# Designing a minibinder against NusB

The target is the transcription antitermination protein NusB from Gammaproteobacteria.

Target sequence: MLLQALYQWEMARAPVNEILAEFLVYYQGKIDRDFFKEVFPQVVANVPGLDAMMAPWLDREMSALDPIELSLLRLGLYELEHRIDVPYKVVINEAVELAKVFGATDSHKYINGVLDRASKTLRVLEQRGSGRV

Starting binder sequence: MLYELLRKLAGTVSSYGYRTVKFYAKEAKSAEEFIRIMNDYVEEYEGTSDAYEGLEGLSDDDFTEIYNAARQ

Folding the sequences together gives this model.
């Protein structure tokens, strides 16, 4: 759900509240609705900072990224930076899985590489303590 | 299926809680390791995060059922 909302925001440039209202019709569970209401606007609000942070790690211009790839990188970086209650391996795995479903043939490899590199900066303490696979 | 099983056992499951359960149910080397990992996250974040809401009530048998279901 969150990926689809971020994709629509990137493609349509519609107001955040308009997209939020549309997608909340699909959520029936209160907890999932509360996460979406909190997280979607915060990712969008952080886009300038997220984009600036990812730029040095990209092998191409940001404008050359598939909108799905761009949306996944924004979401993954937001979660790595702001959701320390979620393990970094879980953040990366979900982004890679979504890239396999919605991205191009090799998108998941690209997403994995960028987010793995980001995790070494954003999750230093967790990486030093995570001797398990 | 795994989401529905987890919701049945826990009553409520956040998106992040489900992702974490799904990941470690497949990554852990045993049901015992899965149980330890999940209980560690639930205990650490109980009262400070909604990520693991619902999971605090699960027994070892519940987690074992989840572990086995994820590996089918």

All structures and binding outcomes described here are computed predictions, not measurements.

## Step 1: V13M, Y16R, T20I, Y52F

Computed binding goes down with these four mutations, so the starting design remains the parent sequence. Binder Y16, in helix 2, lies against target F35, E79, R83 and V86 and hydrogen-bonds to E79. Arginine keeps only F35 and forms a salt bridge with target D85. F52 loses a hydrogen bond to the D85 backbone, and M13 makes no lasting contact. These losses probably outweigh the new contact between I20 and target V90.

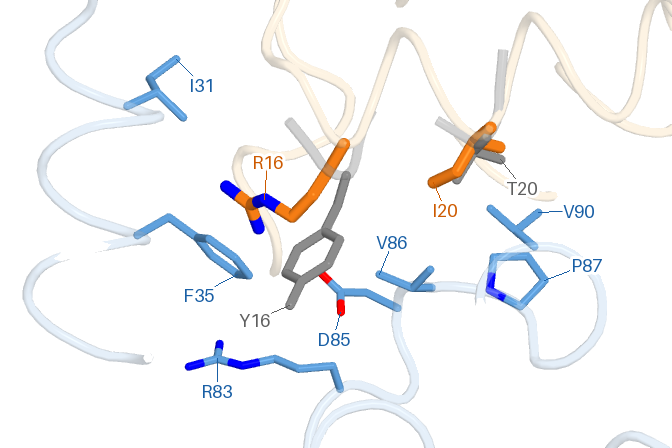
Y16R and T20I near target F35, D85, P87 and V90, with old side chains gray, new ones orange and target residues blue. Here and below, any dashes link polar atoms that lie close in one sampled model; only those that persist from model to model count as bonds in the text.

## Step 2: S15E, F23Y, S30T

This variant scores level with the parent sequence and is not kept. Y23 covers target K89, V90 and N93 just as phenylalanine does. E15 trades a backbone hydrogen bond to target D32 for packing on F35, but brings its negative charge near D32 and E94. T30 lies off the interface.

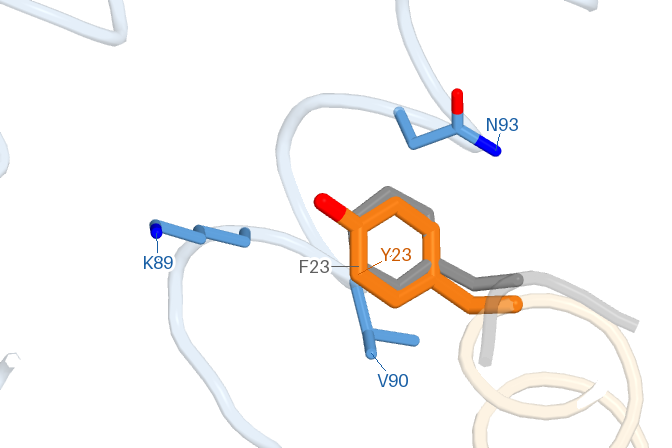
F23Y beside target K89, V90 and N93.

## Step 3: S15E, T20I, F23Y

The combination outperforms the parent sequence in silico and replaces it. In helix 2, T20 touches only target P87, whereas I20 spans V86, P87 and V90, a nonpolar patch suited to a branched hydrocarbon side chain. E15 and Y23 pack as in step 2, which points to I20 as the likely source of the gain. Binder E44 and D50 also form salt bridges with target R132 and R83, respectively, although D50 nears the like-charged E38.

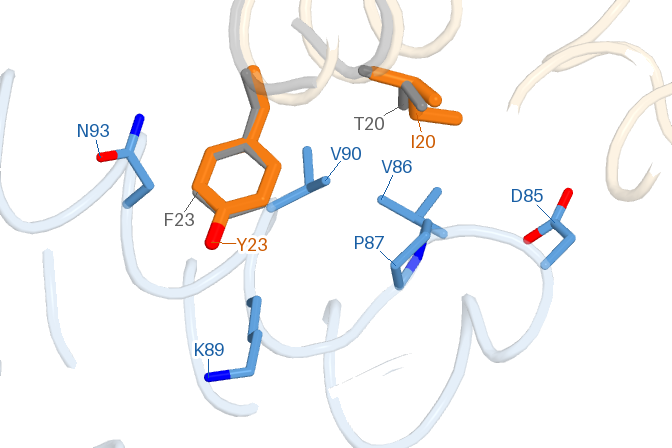
F23Y and T20I against target V86, P87, K89, V90 and N93.

## Step 4: S14H, K22Y, S49R, D50H

Computed binding drops, and the set is discarded. Y22 gives up the salt bridge to target E94, H50 the one to R83, and R49 the hydrogen bond to D85. New contacts, including those of H14 with target F35 and E38, apparently do not make up for these polar pairings.

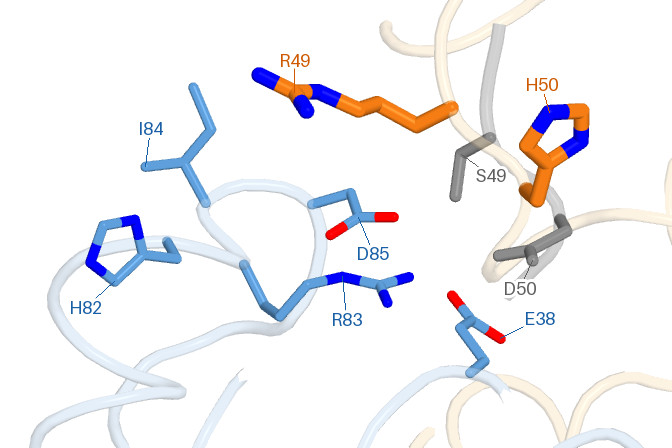
S49R and D50H near target R83, I84 and D85.

## Step 5: Y16W, R19H

The pair scores far below the parent sequence and is dropped. No reliable complex is predicted, so only the old contacts offer clues. Tryptophan may be too bulky for the site of binder Y16, and the shorter, mostly neutral histidine is a poor substitute for R19, which bridges target E79 and E94.

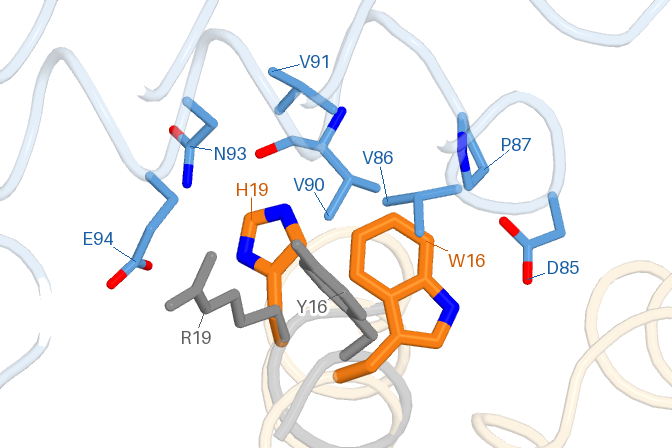
Y16W and R19H laid onto the parent pose, near target V86, V90 and E94.

## Step 6: E15S, S49H, A51S

This variant underperforms in silico and is set aside. S15 still touches target F35, and S51 adds hydrogen bonds to R83 and D85. However, H49 loses the serine's hydrogen bond to D85, and binder R19 loses its salt bridge to E94, either of which could explain the decline.

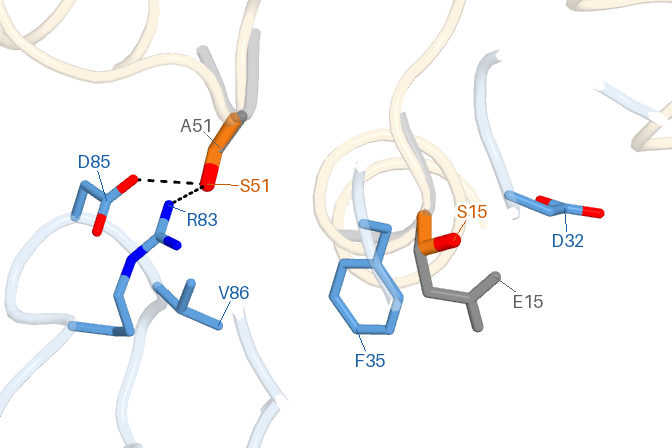
E15S and A51S near target F35, R83 and D85.

## Step 7: Y16N, R19Q, Y52W

Computed binding falls steeply, and the parent sequence stays. The model finds no dependable placement for the binder. N16 lacks the ring that rests on target F35 and V86, Q19 lacks the charge that pairs with E79 and E94, and W52 lacks the hydroxyl available to the D85 backbone. Their effects cannot be separated.

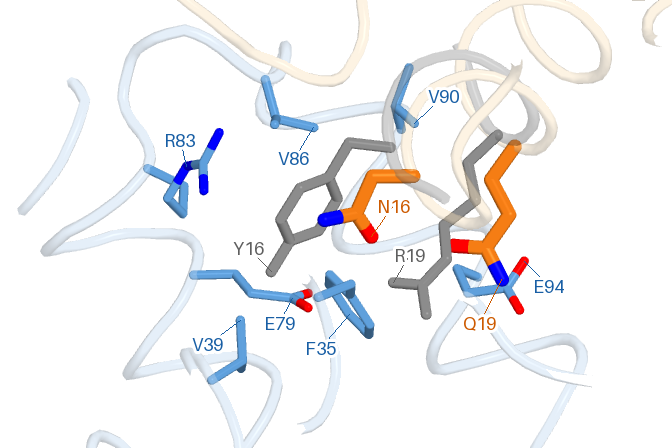
Y16N and R19Q laid onto the parent pose, near target F35, E79, V86 and E94.

## Step 8: L6I, K22R, Y45F, G57N

Computed binding goes up, and all four mutations enter the parent sequence. R22 preserves the salt bridge to target E94. F45, in helix 3, still rests on target D85 but loses the hydrogen bond to the I84 backbone, so that bond appears dispensable. I6 and N57 make no lasting contact. The contacts do not account for the gain.

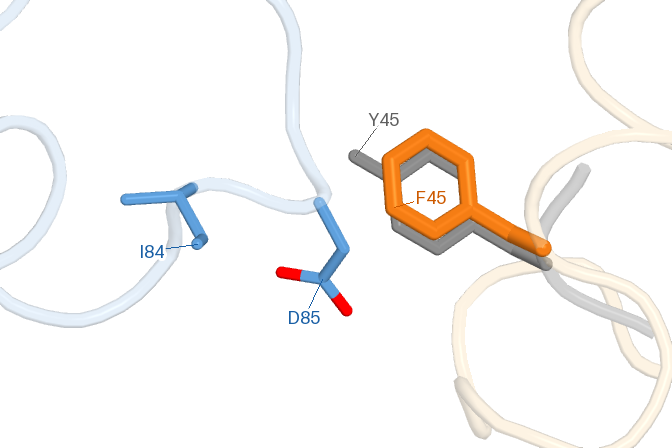
Y45F beside target I84 and D85.

## Step 9: I20Q, D40E

The variant scores far below the parent sequence and is rejected. Q20 still reaches target P87 and V90 but loses V86, and binder Y24 slips off P87. Binder position 40 is away from the target with either residue, so a polar amide on the nonpolar patch is the likelier cause.

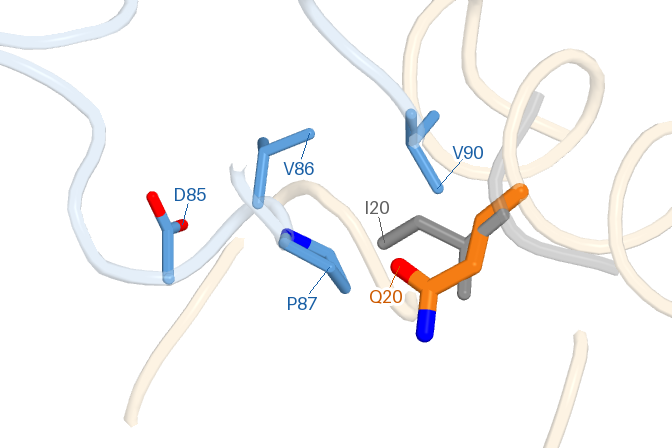
I20Q against target V86, P87 and V90.

## Step 10: M1S, Y3M

This pair outperforms the parent sequence in silico and is carried forward. Binder Y3, in helix 1, only grazes target I31, and neither new residue holds a contact with the target. The interface offers no explanation for the improvement.

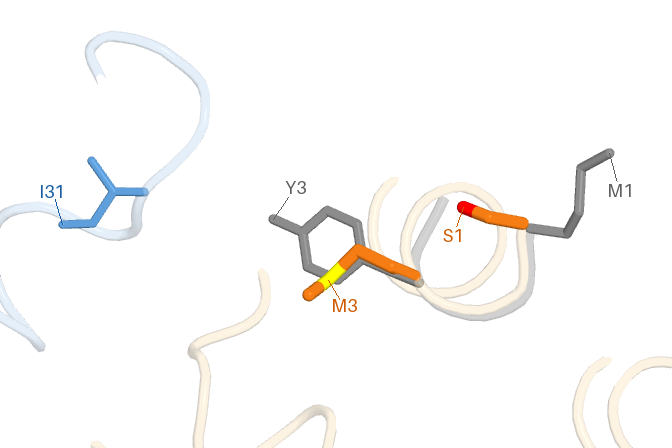
Y3M and M1S, with target I31.

## Step 11: Y16F, E33L, Y41R, Y52H

Computed binding declines, and none of these is kept. F16 retains all the tyrosine's packing but cannot hydrogen-bond to target E79. R41 exchanges contact with target R132 for a hydrogen bond to the D85 backbone, while H52 loses its bond to that backbone. L33 only brushes R132, and binder D50 loses its salt bridge to R83. Both removed hydroxyls at 16 and 52 may matter, but neither is tested alone.

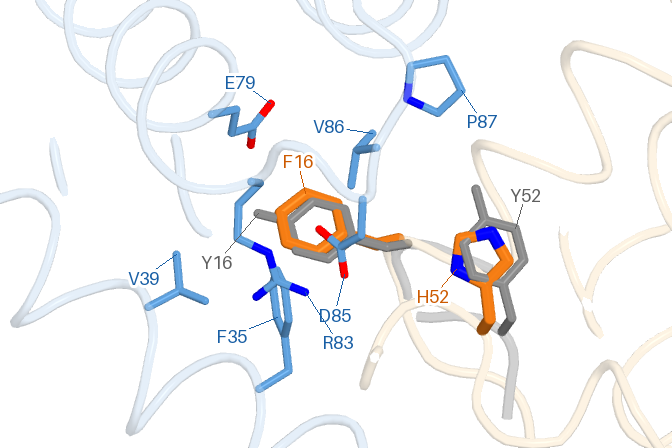
Y16F and Y52H near target F35, E79, R83, D85 and V86.

## Step 12: Y16I, Y23E

The design underperforms badly in silico and is discarded. No trustworthy pose emerges once both rings are gone from helix 2. I16 can supply neither a flat face for target F35 nor a hydrogen bond to E79, and E23 puts a charge where a ring covered target V90.

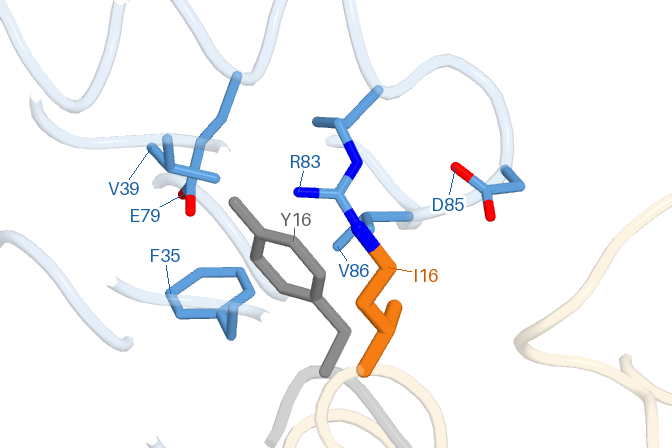
Y16I near target F35, E79, R83 and V86.

## Step 13: E15R, R22P, D40I, E44G

Computed binding goes down sharply, leaving the parent sequence in place. R15 gains a salt bridge to target D32, but binder positions 19 and 22 both lose theirs to E94, and G44 loses the one to R132. I40 makes no contact. Proline in helix 2 and glycine in helix 3 may also destabilize the binder's fold.

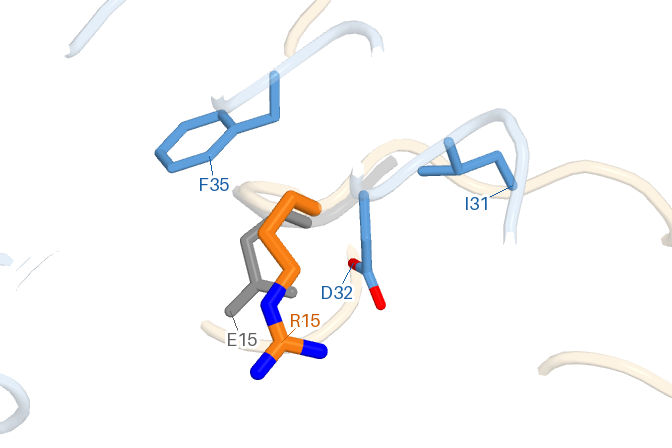
E15R near target I31, D32 and F35.

## Step 14: D40E, E44F

This pair scores below the parent sequence and is not adopted. F44 abandons the salt bridge to target R132 and finds no other partner, while E40 stays off the interface. The lost charge pair is the simplest explanation.

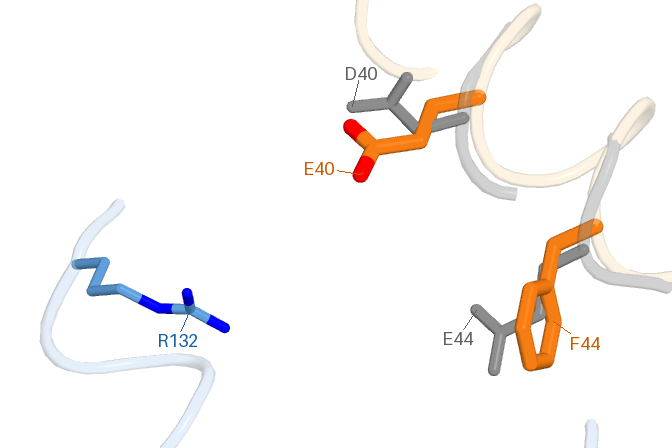
E44F and D40E, with target R132.

## Step 15: I20N, S49Y

Computed binding drops a long way, so both mutations are discarded. N20 hydrogen-bonds to the target D85 backbone but no longer packs against V86, P87 or V90. Y49 lies on target I84 and D85 without the serine's hydrogen bond. As in step 9, a polar residue seems ill suited to position 20.

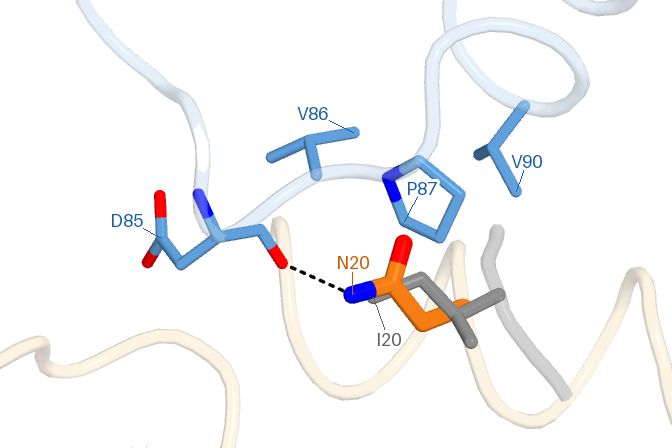
I20N near target D85, V86, P87 and V90.

## Step 16: Y24L, E44R, F45I

The variant falls far below the parent sequence in silico and is dropped. L24 moves from target P87 to V133, and R44 cannot pair with the like-charged R132. I45 scarcely reaches target D85, and binder Y52 loses its hold on D85 too. The loss plausibly reflects weaker support at several sites.

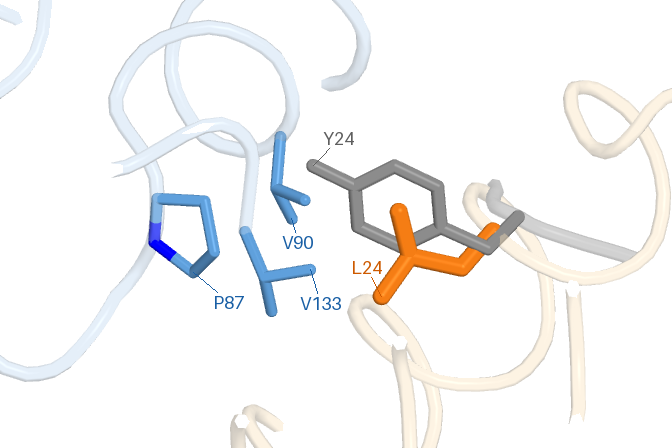
Y24L near target P87, V90 and V133.

## Step 17: I20A, A51L

Computed binding is much lower, and the parent sequence is retained. A20 is too short to cover the nonpolar patch and only skims target V90. The binder shifts, with L51 settling on target F35, binder E15 leaving F35 and R19 losing its salt bridge to E79. Position 20 appears to need bulk as well as nonpolar character, though L51 may contribute to the shift.

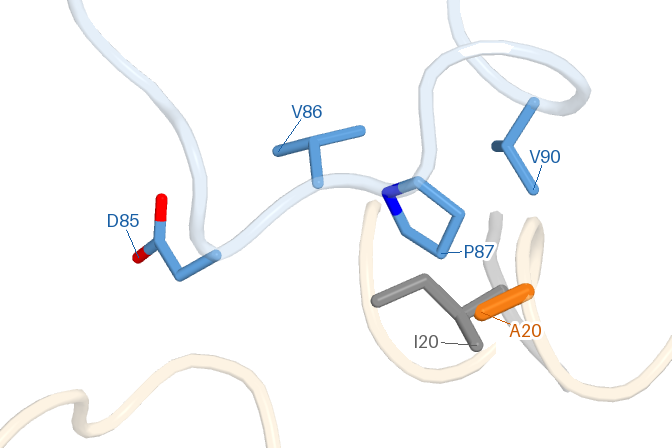
I20A near target V86, P87 and V90.

## Step 18: Y23F, Y24L

Computed binding is essentially unchanged, and the parent sequence stays. F23 keeps target K89, V90 and N93 and adds V133, while L24 again trades P87 for V133. Tolerance of L24 here suggests that the loss in step 16 comes mainly from positions 44 and 45.

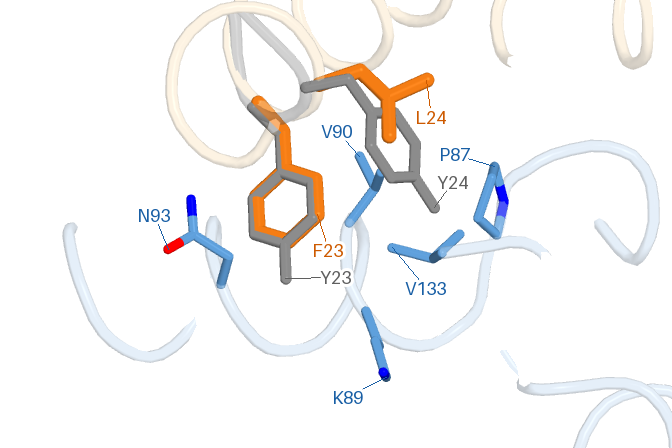
Y23F and Y24L near target P87, K89, V90, N93 and V133.

## Step 19: M3Y, E15I, A69L

The set underperforms in silico and is not kept. I15 maintains contact with target F35 and removes the like charge near E94, Y3 again grazes I31, and L69 is off the interface. Elsewhere, binder Y41 leaves target P87 and Y52 leaves D85. Those losses, or the partial reversal of step 10, may outweigh new contacts from binder Y41 and A51 to D85.

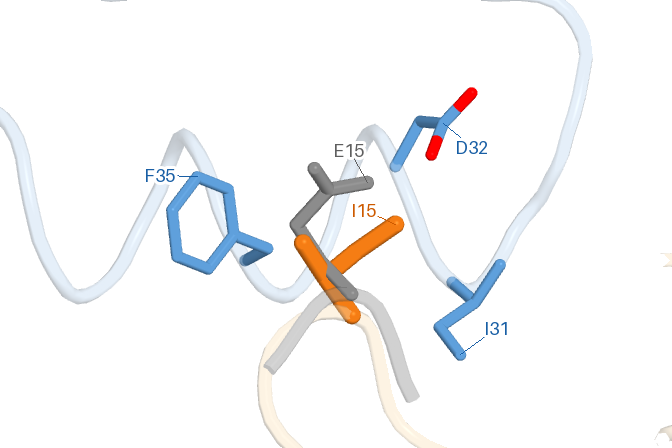
E15I near target I31, D32 and F35.

## Final design and target preferences

The best design comes from step 10 and carries M1S, Y3M, L6I, S15E, T20I, K22R, F23Y, Y45F and G57N. Its computed binding is far above that of the starting design, and its interface is predicted with confidence.

Final sequence: SLMELIRKLAGTVSEYGYRIVRYYAKEAKSAEEFIRIMNDYVEEFEGTSDAYEGLENLSDDDFTEIYNAARQ

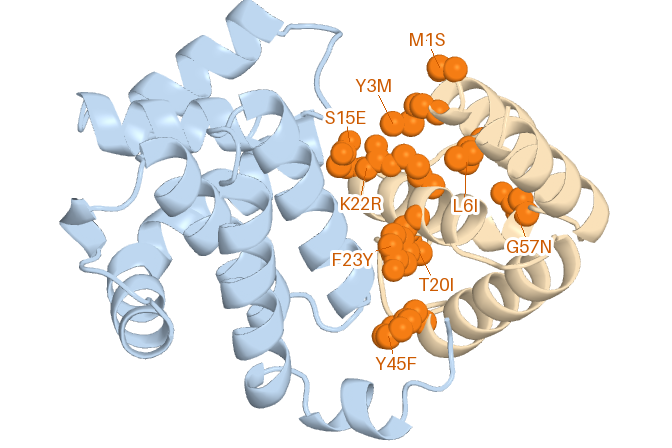
The final complex, with the target pale blue, the binder pale orange and side chains that differ from the start as orange spheres.

The predictions favor an interface built on binder helix 2. They prefer tyrosine at 16, packed against target F35, R83 and V86 and hydrogen-bonded to E79, and a bulky nonpolar isoleucine at 20, covering V86, P87 and V90. Positive side chains at 19 and 22 complement target E79 and E94, and either phenylalanine or tyrosine at 23 suits K89, V90 and N93.

Around this core, the favored designs have acidic residues at 44 and 50 for target R132 and R83, and Y41 on P87. They hold target D85 with a ring at 45 and hydrogen bonds from S49 and Y52.

The predictions argue against replacing Y16 or R19, placing small or polar residues at 20, giving up salt bridges, and putting proline or glycine into the contact helices. Because every step combines mutations, these preferences are inferred from recurring patterns.